# Antibody side-chain swaps against a Cupriavidus DUF2188 protein

The target is a DUF2188 domain-containing protein from Cupriavidus: MQSRIIRVLPAEHGWTLEFSGLDIKPQRFPTMEAAIAAGWNVARRHQAELHIHRLDGDVHLRSPFGDKQQKPEQ

The starting antibody Fv, its heavy (H:) and light (L:) chains each numbered sequentially: VH: EVQLQESGPSLVKPSQTLSLTCSVTGDSITYDLWSWIRKFPGNKLEYMGYIRSGGVTYYHPSLKSRISITRDTSKNQYYLQLNSVTTEDTATYYCARAGFQYWGQGTSVTVSS VL: DIVLTQSPATLSVTPGDSVSLSCRASQSVSKYLHWYQQKSHESPRLLIKYTNESLSGIPSRFSGSGSGTDFTLSINSVETEDFGMYFCQQVNSLPLTFGGGTKLEIK

Here is the predicted structure of the unmutated complex.
Amino acid sequence: MQSRIIRVLPAEHGWTLEFSGLDIKPQRFPTMEAAIAAGWNVARRHQAELHIHRLDGDVHLRSPFGDKQQKPEQ
Amino acid sequence: EVQLQESGPSLVKPSQTLSLTCSVTGDSITYDLWSWIRKFPGNKLEYMGYIRSGGVTYYHPSLKSRISITRDTSKNQYYLQLNSVTTEDTATYYCARAGFQYWGQGTSVTVSS
Amino acid sequence: DIVLTQSPATLSVTPGDSVSLSCRASQSVSKYLHWYQQKSHESPRLLIKYTNESLSGIPSRFSGSGSGTDFTLSINSVETEDFGMYFCQQVNSLPLTFGGGTKLEIK
Repeated sequence: MQSRIIRVLPAEHGWTLEFSGLDIKPQRFPTMEAAIAAGWNVARRHQAELHIHRLDGDVHLRSPFGDKQQKPEQ
Repeated sequence: EVQLQESGPSLVKPSQTLSLTCSVTGDSITYDLWSWIRKFPGNKLEYMGYIRSGGVTYYHPSLKSRISITRDTSKNQYYLQLNSVTTEDTATYYCARAGFQYWGQGTSVTVSS
Repeated sequence: DIVLTQSPATLSVTPGDSVSLSCRASQSVSKYLHWYQQKSHESPRLLIKYTNESLSGIPSRFSGSGSGTDFTLSINSVETEDFGMYFCQQVNSLPLTFGGGTKLEIK
């Protein structure tokens, strides 16, 4: 099973959204906020992890996994 | 432990190309973002640009016509080239890892006739 | 470009004093502001990231606060090893920019 990762990346003129493990071409956005919003929507639809690459190169991860209440696995 | 070290000439003549190497140990430069920063006389710091995963670069707009950042992942090194230097390029040059927690020691470069 | 103005330019103190260093941005940088210490002949040392996030190995006497355009680095009970230069850096917008620095020196 391929890992599905959506990356919010800085570009010379704005921000890009790149898709790993999904058949979606890169998309461009004028702001980080717009790229995050669009990427999060795709991440939830596809149960993909969202990786937000900040301008200093730090990476913040957001995951839609486990957003439903589930029974304990004990 | 991640370590970075800059190397290159300490003196460059005007109009020549400044070429610096950052050697990295304890981490692979194939991943993440790797930067060049310089500090001018008078304590002014300037972020010059980066190279990141996939070989994608960013350059400060004021340097874009004469800067190049490249890498050799087999040597775990990345490089700065700055063309057509003037005395205004005299500075201490630093390489730094994504997140800016790890820096090289810095290398002093003087541009002078 | 986002201009960061640090004040005061020089701060003279006695060890044991508590101090605050100011960084003001020409436009909002949200929380995306780092603080560095740089001593003579050393590289910058990251003290605080994203306004107020601590880092392993940095003494707890260093703390950060602020948001938007006004940021403060606080040093509670300055120690002799704390003297040197302090820089802020915004990482909200390209090009990334640094403040002009505050020199912390012994009175």

The binding effects and structures described here may be plausible, but they are computed, not measured.

## Heavy-chain CDR2 and CDR3

The first design carries H:Gly54→Arg and is predicted to bind worse than the start, which remains the incumbent. Neither residue makes a steady target contact from this CDR-H2 position, so contacts do not explain the loss.

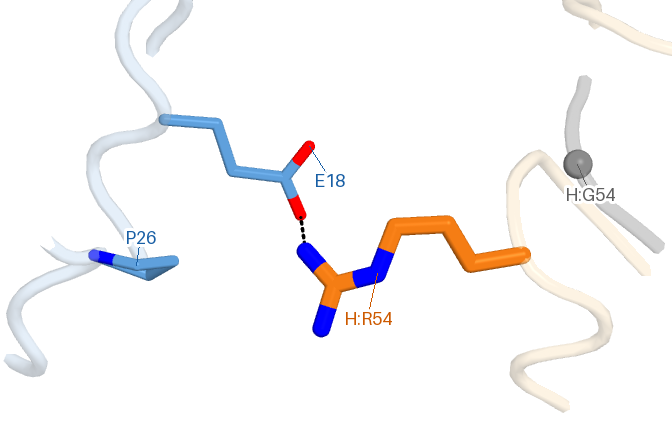
H:Gly54→Arg with target Glu18 and Pro26, showing the old side chain in gray, the new in orange and the target in blue. In every panel, a dashed line is a polar contact in that particular model; a bond that most other predictions lack is treated as absent in the text.

H:Gly99→His, in CDR-H3, is predicted to be very damaging. The glycine forms a backbone-to-backbone hydrogen bond with target Asp56, an approach that may leave no room for a ring. The variant cannot be placed reliably, so this explanation is tentative.

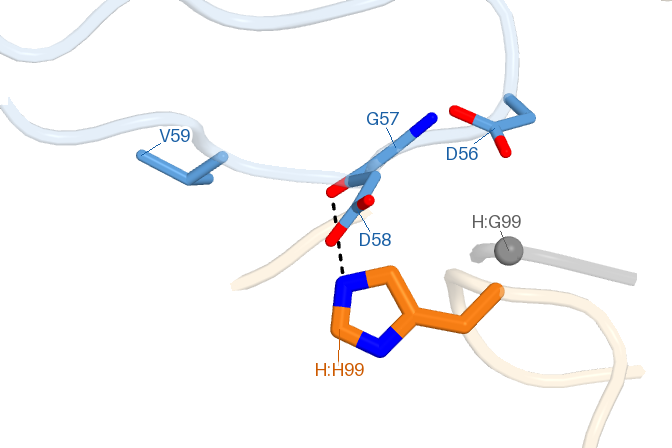
H:Gly99→His with target Asp56, Gly57, Asp58 and Val59.

## Both chains around the target's Leu55–Asp56 loop

With H:Arg52→Lys and L:Leu96→Val, predicted affinity is much lower. The arginine only grazes target Leu9 and Pro10, while the CDR-L3 leucine rests against target Leu55. A shorter valine could loosen that hydrophobic contact, but the new pose is uncertain and neither swap is tested alone.

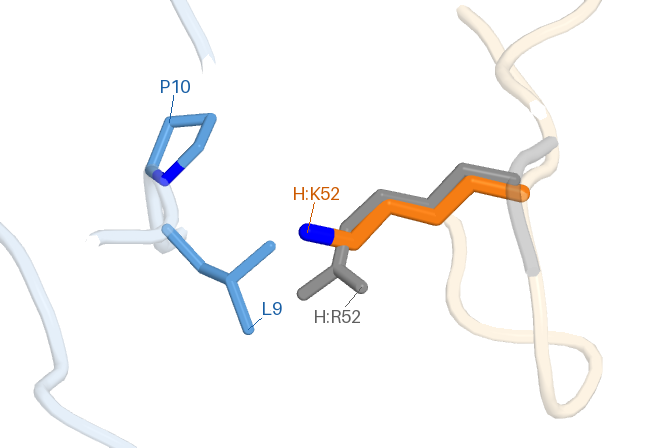
H:Arg52→Lys, overlaid on the incumbent's pose, with target Leu9 and Pro10.

Combining L:Tyr50→Leu with L:Val91→Trp is expected to reduce affinity sharply. The CDR-L2 tyrosine lies against target Arg54 and Asp58 and hydrogen-bonds to Asp56 and Asp58, while the valine contacts Asp56. No dependable pose emerges. Leucine cannot supply those hydrogen bonds, and tryptophan may crowd the loop.

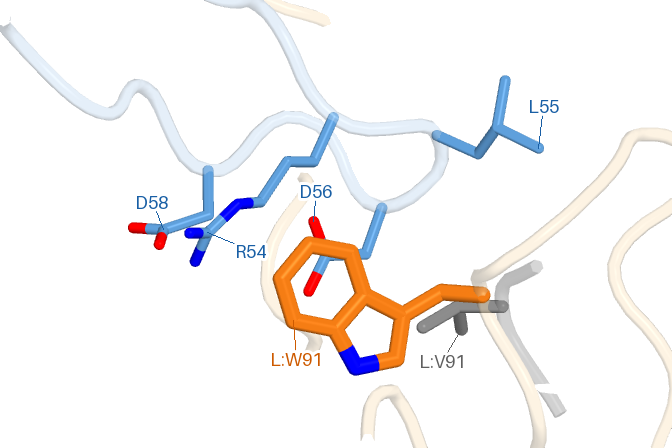
L:Val91→Trp, overlaid on the incumbent's pose, with target Arg54, Leu55, Asp56 and Asp58.

A design with H:Leu33→Asn, H:Gly99→Ala, H:Phe100→Gln and L:Asn92→Met is predicted to bind worse. H:Asn33 still meets target Gly57, and H:Ala99 keeps the backbone bond while adding contact with target Asp58. L:Met92 stays peripheral. However, H:Gln100 only brushes target Asp56, where phenylalanine packed, and H:Ala98 loses its packing against Gly57. These losses may outweigh the gain.

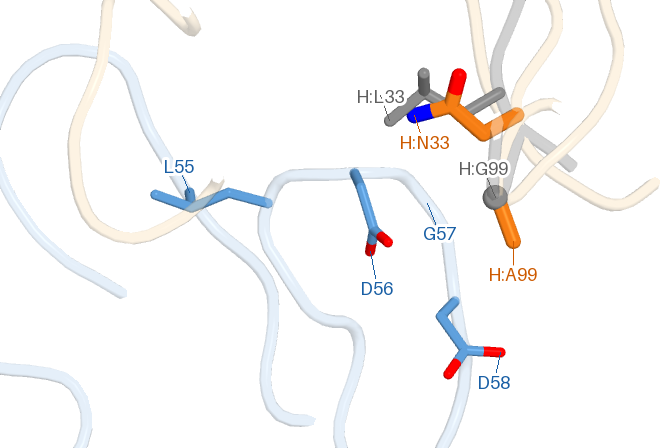
H:Gly99→Ala and H:Leu33→Asn with target Leu55 through Asp58.

## The target's strands and the edge of its loop

On its own, H:Arg52→Ser is predicted to be harmful. The pose shifts, and serine trades arginine's faint contacts for a hydrogen bond to target Glu18, which H:Ser53 also reaches. H:Leu33 meets target Leu9 and H:Tyr50 bonds to the backbone of target Pro10, but L:Tyr50 stops packing against target Asp58. The added contacts apparently do not repay the rearrangement.

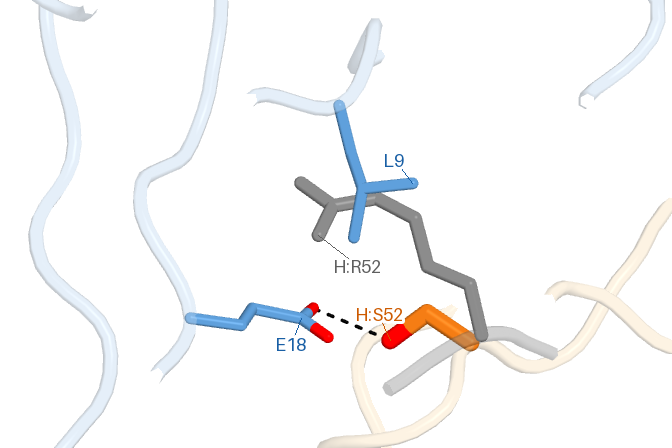
H:Arg52→Ser with target Leu9 and Glu18, the old binder overlaid on the new pose.

H:Leu33→Gln, in CDR-H1, is predicted to bind better, and this design becomes the incumbent. Glutamine preserves leucine's contact with target Gly57 and adds a hydrogen bond to the backbone of target Leu55. Its reach probably matters, since the shorter asparagine tried earlier makes no such bond.

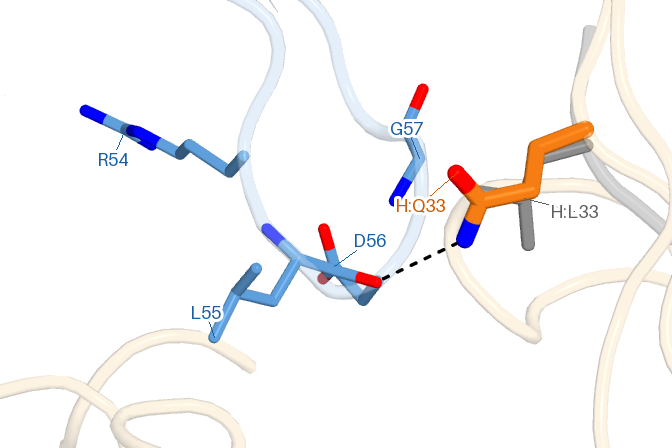
H:Leu33→Gln with target Arg54 through Gly57.

Predicted affinity is higher when H:Arg52→Ile, H:Ala98→Gly, L:Tyr32→Trp and L:Leu96→Phe are added, and all four are carried forward. Isoleucine settles against target Leu9 and Pro10, a nonpolar patch suited to it, and phenylalanine covers target Asp56 as well as Leu55. Tryptophan lies against target Arg54, whereas tyrosine contacted target Gln74. Glycine gives up alanine's packing against target Gly57.

Elsewhere, H:Tyr31 meets target Arg7, H:Ser53 bonds to target Glu18, and L:Tyr50 gains packing against Asp56. L:Lys31 no longer sits close to the like-charged Arg54. Better packing and less repulsion are plausible causes, but no single swap can take the credit.

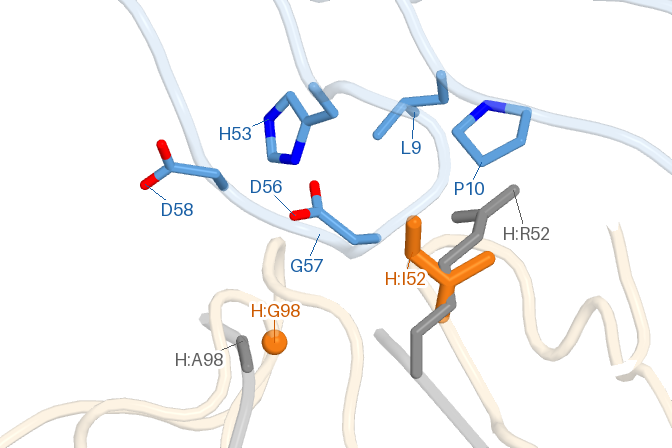
H:Arg52→Ile and H:Ala98→Gly with target Leu9, Pro10, His53 and Asp56 through Asp58.

## The target's acidic side chains

The pair H:Tyr50→Leu and L:Tyr50→Gly is predicted to be highly damaging. The heavy-chain tyrosine only skims target Pro10 and Leu55, whereas the light-chain one engages target Arg54, Asp56 and Asp58. Losing the latter's ring and hydroxyl is the likelier cause, though the variant has no trustworthy pose.

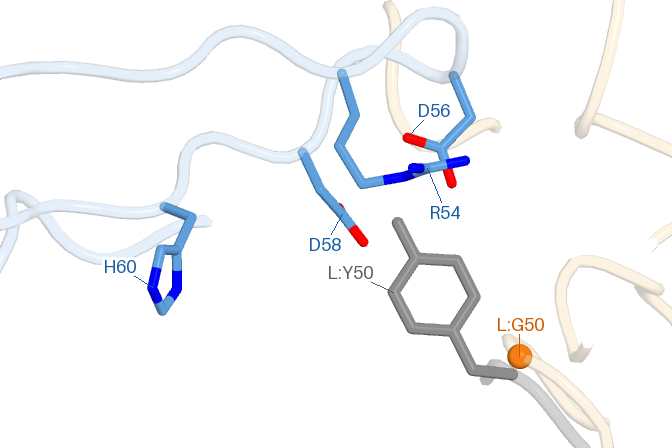
L:Tyr50→Gly with target Arg54, Asp56, Asp58 and His60.

H:Phe100→Thr is expected to reduce affinity. In the incumbent, phenylalanine makes only marginal contact with target Asp56, and threonine makes no steady contact at all. L:Val91 gains a backbone hydrogen bond to target Arg54, but L:His34 loses its bond to Asp56, suggesting that the ring supports neighboring residues.

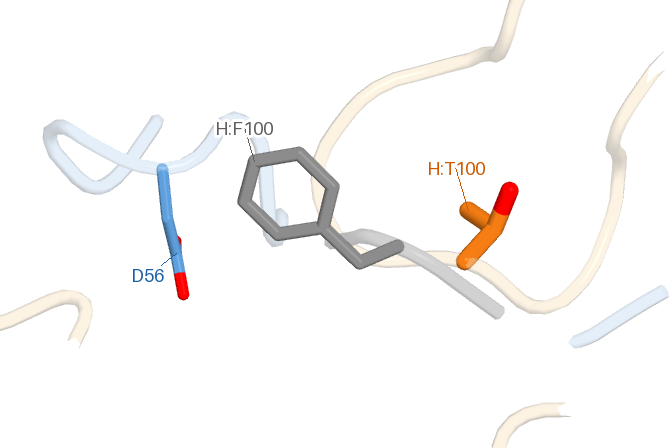
H:Phe100→Thr with target Asp56.

Together, L:His34→Lys and L:Asn52→Ser are predicted to be tolerated without gain, so the incumbent stays. Lysine replaces histidine's hydrogen bond to target Asp56 with a salt bridge, while neither L:Asn52 nor L:Ser52 holds a target contact. The cost of burying a charge may offset the attraction.

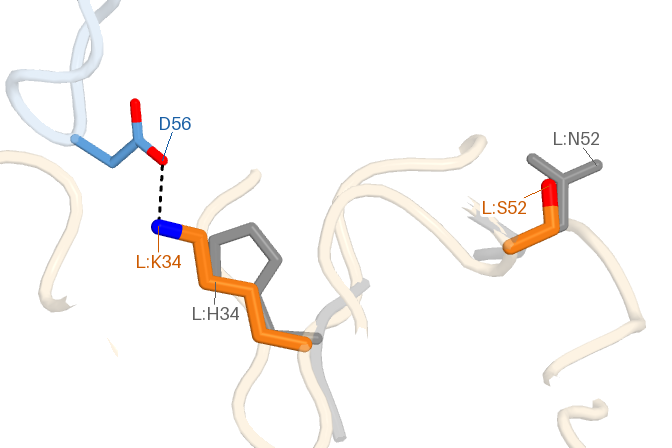
L:His34→Lys and L:Asn52→Ser with target Asp56.

Pairing H:Gly54→Arg with L:His34→Lys is predicted to be advantageous, and both enter the incumbent. Arginine lies along target Glu18, which glycine scarcely reached, and forms a salt bridge with it. Lysine again pairs with target Asp56, and L:Val91 gains its backbone bond to target Arg54. The same arginine found no partner in the first design, so the intervening swaps may have positioned CDR-H2 to use it, although the lysine may also contribute.

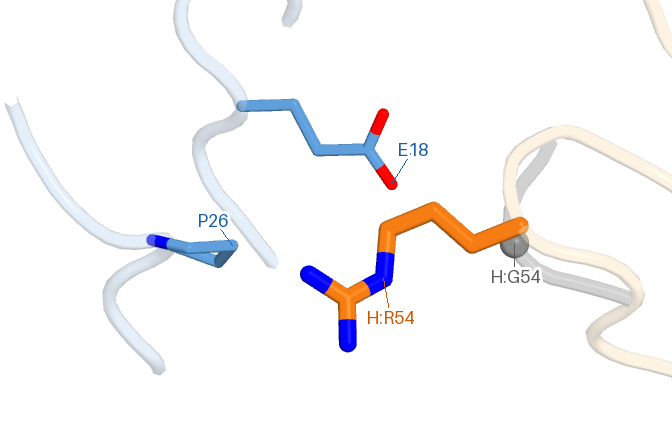
H:Gly54→Arg with target Glu18 and Pro26.

## Aromatic residues and their neighbors

The design with H:Phe100→Leu and L:Phe96→Asn is predicted to bind far worse. Small, polar asparagine hardly reaches target Leu55 and Asp56, which the ring covered, and leucine loses the faint Asp56 contact. H:Ile52 picks up target His53, but H:Gly99 loses its backbone bond and L:Tyr50 its packing against target Arg54. One or both phenylalanines probably help seat the target loop.

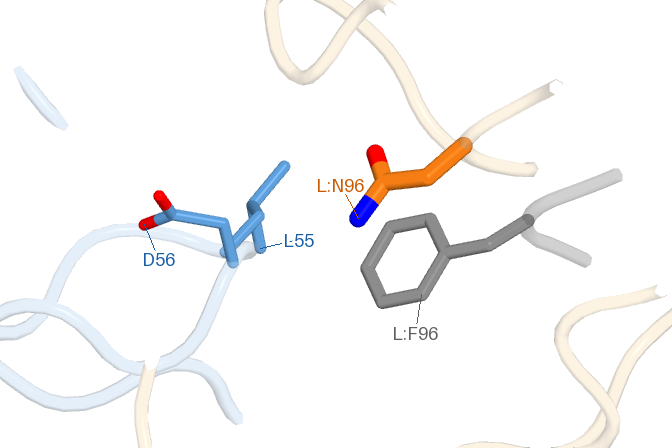
L:Phe96→Asn with target Leu55 and Asp56.

For H:Gly99→Asn, L:Trp32→Glu, L:Tyr50→His and L:Val91→Trp together, predicted affinity is far lower. The original residues collectively hold target Arg54, Asp56 and Asp58. Glutamate might complement Arg54, but it replaces a broad ring and adds negative charge near an acidic patch. With the pose unresolved, the cause remains open.

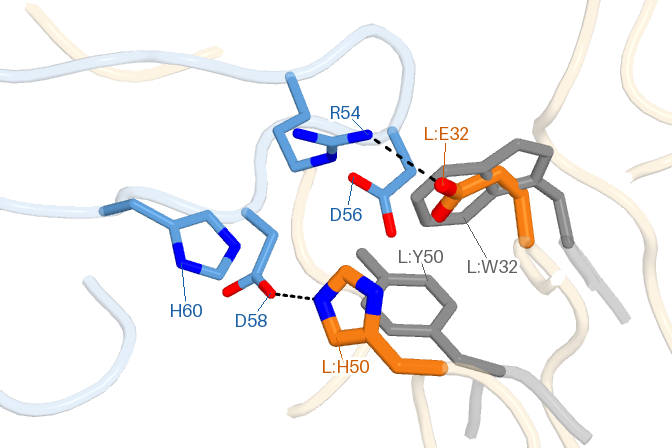
L:Tyr50→His and L:Trp32→Glu with target Arg54, Asp56, Asp58 and His60.

H:Tyr31→Phe, H:Gly98→Ala, H:Phe100→Met and L:Asn92→Phe are jointly predicted to be very harmful. H:Phe31 retains the packing against target Arg7, the other three positions keep only glancing contacts, and H:Gln33 gains a bond to the backbone of target Gly57. These contacts do not account for so large a loss.

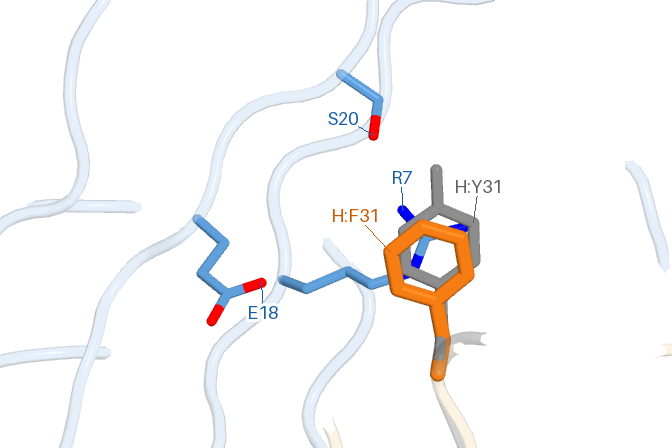
H:Tyr31→Phe with target Arg7, Glu18 and Ser20.

The single swap H:Asp32→Gly is expected to reduce affinity greatly. Aspartate lightly touches target His53 and Val59, and glycine only His53. More tellingly, H:Ile52 loses its packing against target Leu9 and Pro10. Aspartate may organize CDR-H1 and the adjacent CDR-H2 in a way that flexible glycine cannot.

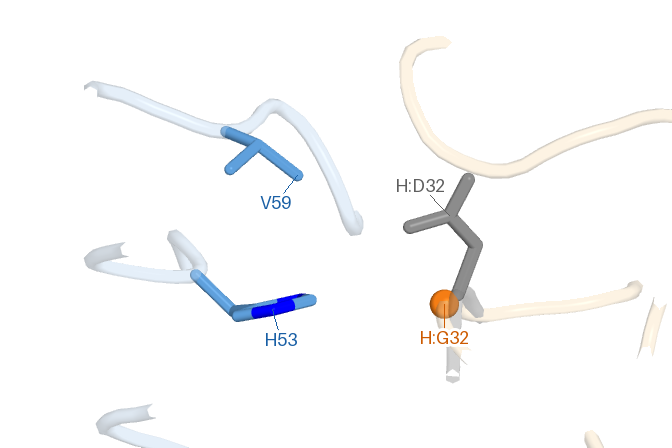
H:Asp32→Gly with target His53 and Val59.

A design combining H:Tyr50→Leu, H:Gly98→Thr, L:Tyr50→Arg and L:Ser93→Arg is predicted to bind much worse. Of the replaced residues, only L:Tyr50 has substantial target contacts. Arginine suits the target's aspartates in charge but may not reproduce the ring's fit. The unreliable pose and accompanying swaps prevent a firm attribution.

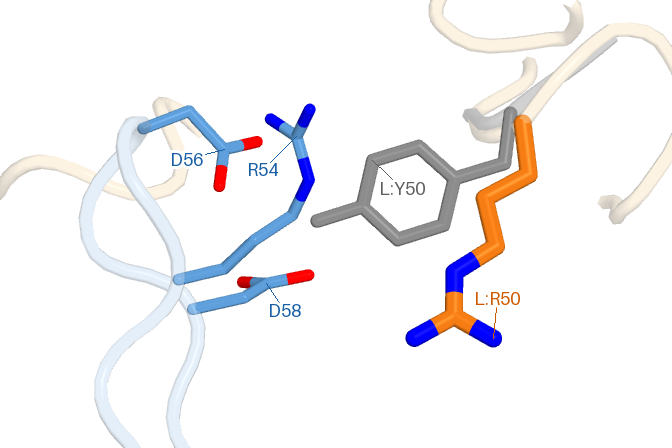
L:Tyr50→Arg, overlaid on the incumbent's pose, with target Arg54, Asp56 and Asp58.

The reversion L:Trp32→Tyr is predicted to be harmless but no better, and the incumbent keeps tryptophan. Tyrosine also lies against target Arg54 and adds a hydrogen bond to it. Meanwhile, the bonds from L:Tyr50 to target Asp58 and from L:Val91 to Arg54 disappear, so gains and losses seem to cancel.

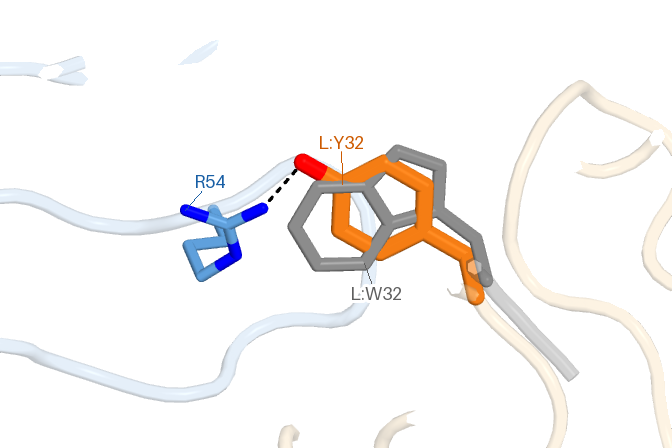
L:Trp32→Tyr with target Arg54.

## The whole interface

The best design carries H:Leu33→Gln, H:Arg52→Ile, H:Gly54→Arg, H:Ala98→Gly, L:Tyr32→Trp, L:His34→Lys and L:Leu96→Phe. It is predicted to bind far better than the start, with a confidently modelled interface.

Its sequence: VH: EVQLQESGPSLVKPSQTLSLTCSVTGDSITYDQWSWIRKFPGNKLEYMGYIISRGVTYYHPSLKSRISITRDTSKNQYYLQLNSVTTEDTATYYCARGGFQYWGQGTSVTVSS VL: DIVLTQSPATLSVTPGDSVSLSCRASQSVSKWLKWYQQKSHESPRLLIKYTNESLSGIPSRFSGSGSGTDFTLSINSVETEDFGMYFCQQVNSLPFTFGGGTKLEIK

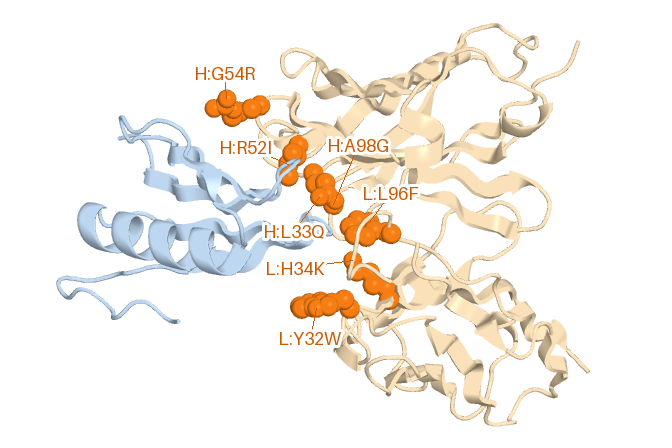
The final complex, with the target in pale blue, the binder in pale orange and side chains that differ from the start as orange spheres.

The predictions favor a binder that surrounds target Arg54 through Asp58 with both polar partners and packing. On the polar side, H:Gly99 and H:Gln33 bond to the backbone of this stretch, L:Lys34 and framework L:Lys49 form salt bridges with Asp56 and Asp58 respectively, and L:Tyr50 hydrogen-bonds to both aspartates. For packing, they favor tryptophan or tyrosine at L:32 against Arg54, and nonpolar L:Val91, L:Leu94 and L:Phe96 around Leu55 and Asp56.

On the target's neighboring strands, the favored arrangement puts aromatic H:Tyr31 against Arg7, hydrophobic H:Ile52 against Leu9 and Pro10, and H:Ser53 and H:Arg54 at Glu18. The positive charge appears useful only when it can reach its partner.

The predictions argue against replacing L:Tyr50, enlarging H:Gly99 or L:Val91, or shrinking L:96, although most of that evidence comes from combined swaps. They also favor keeping H:Asp32 and H:Phe100, which make little direct contact but seem to support the residues that do.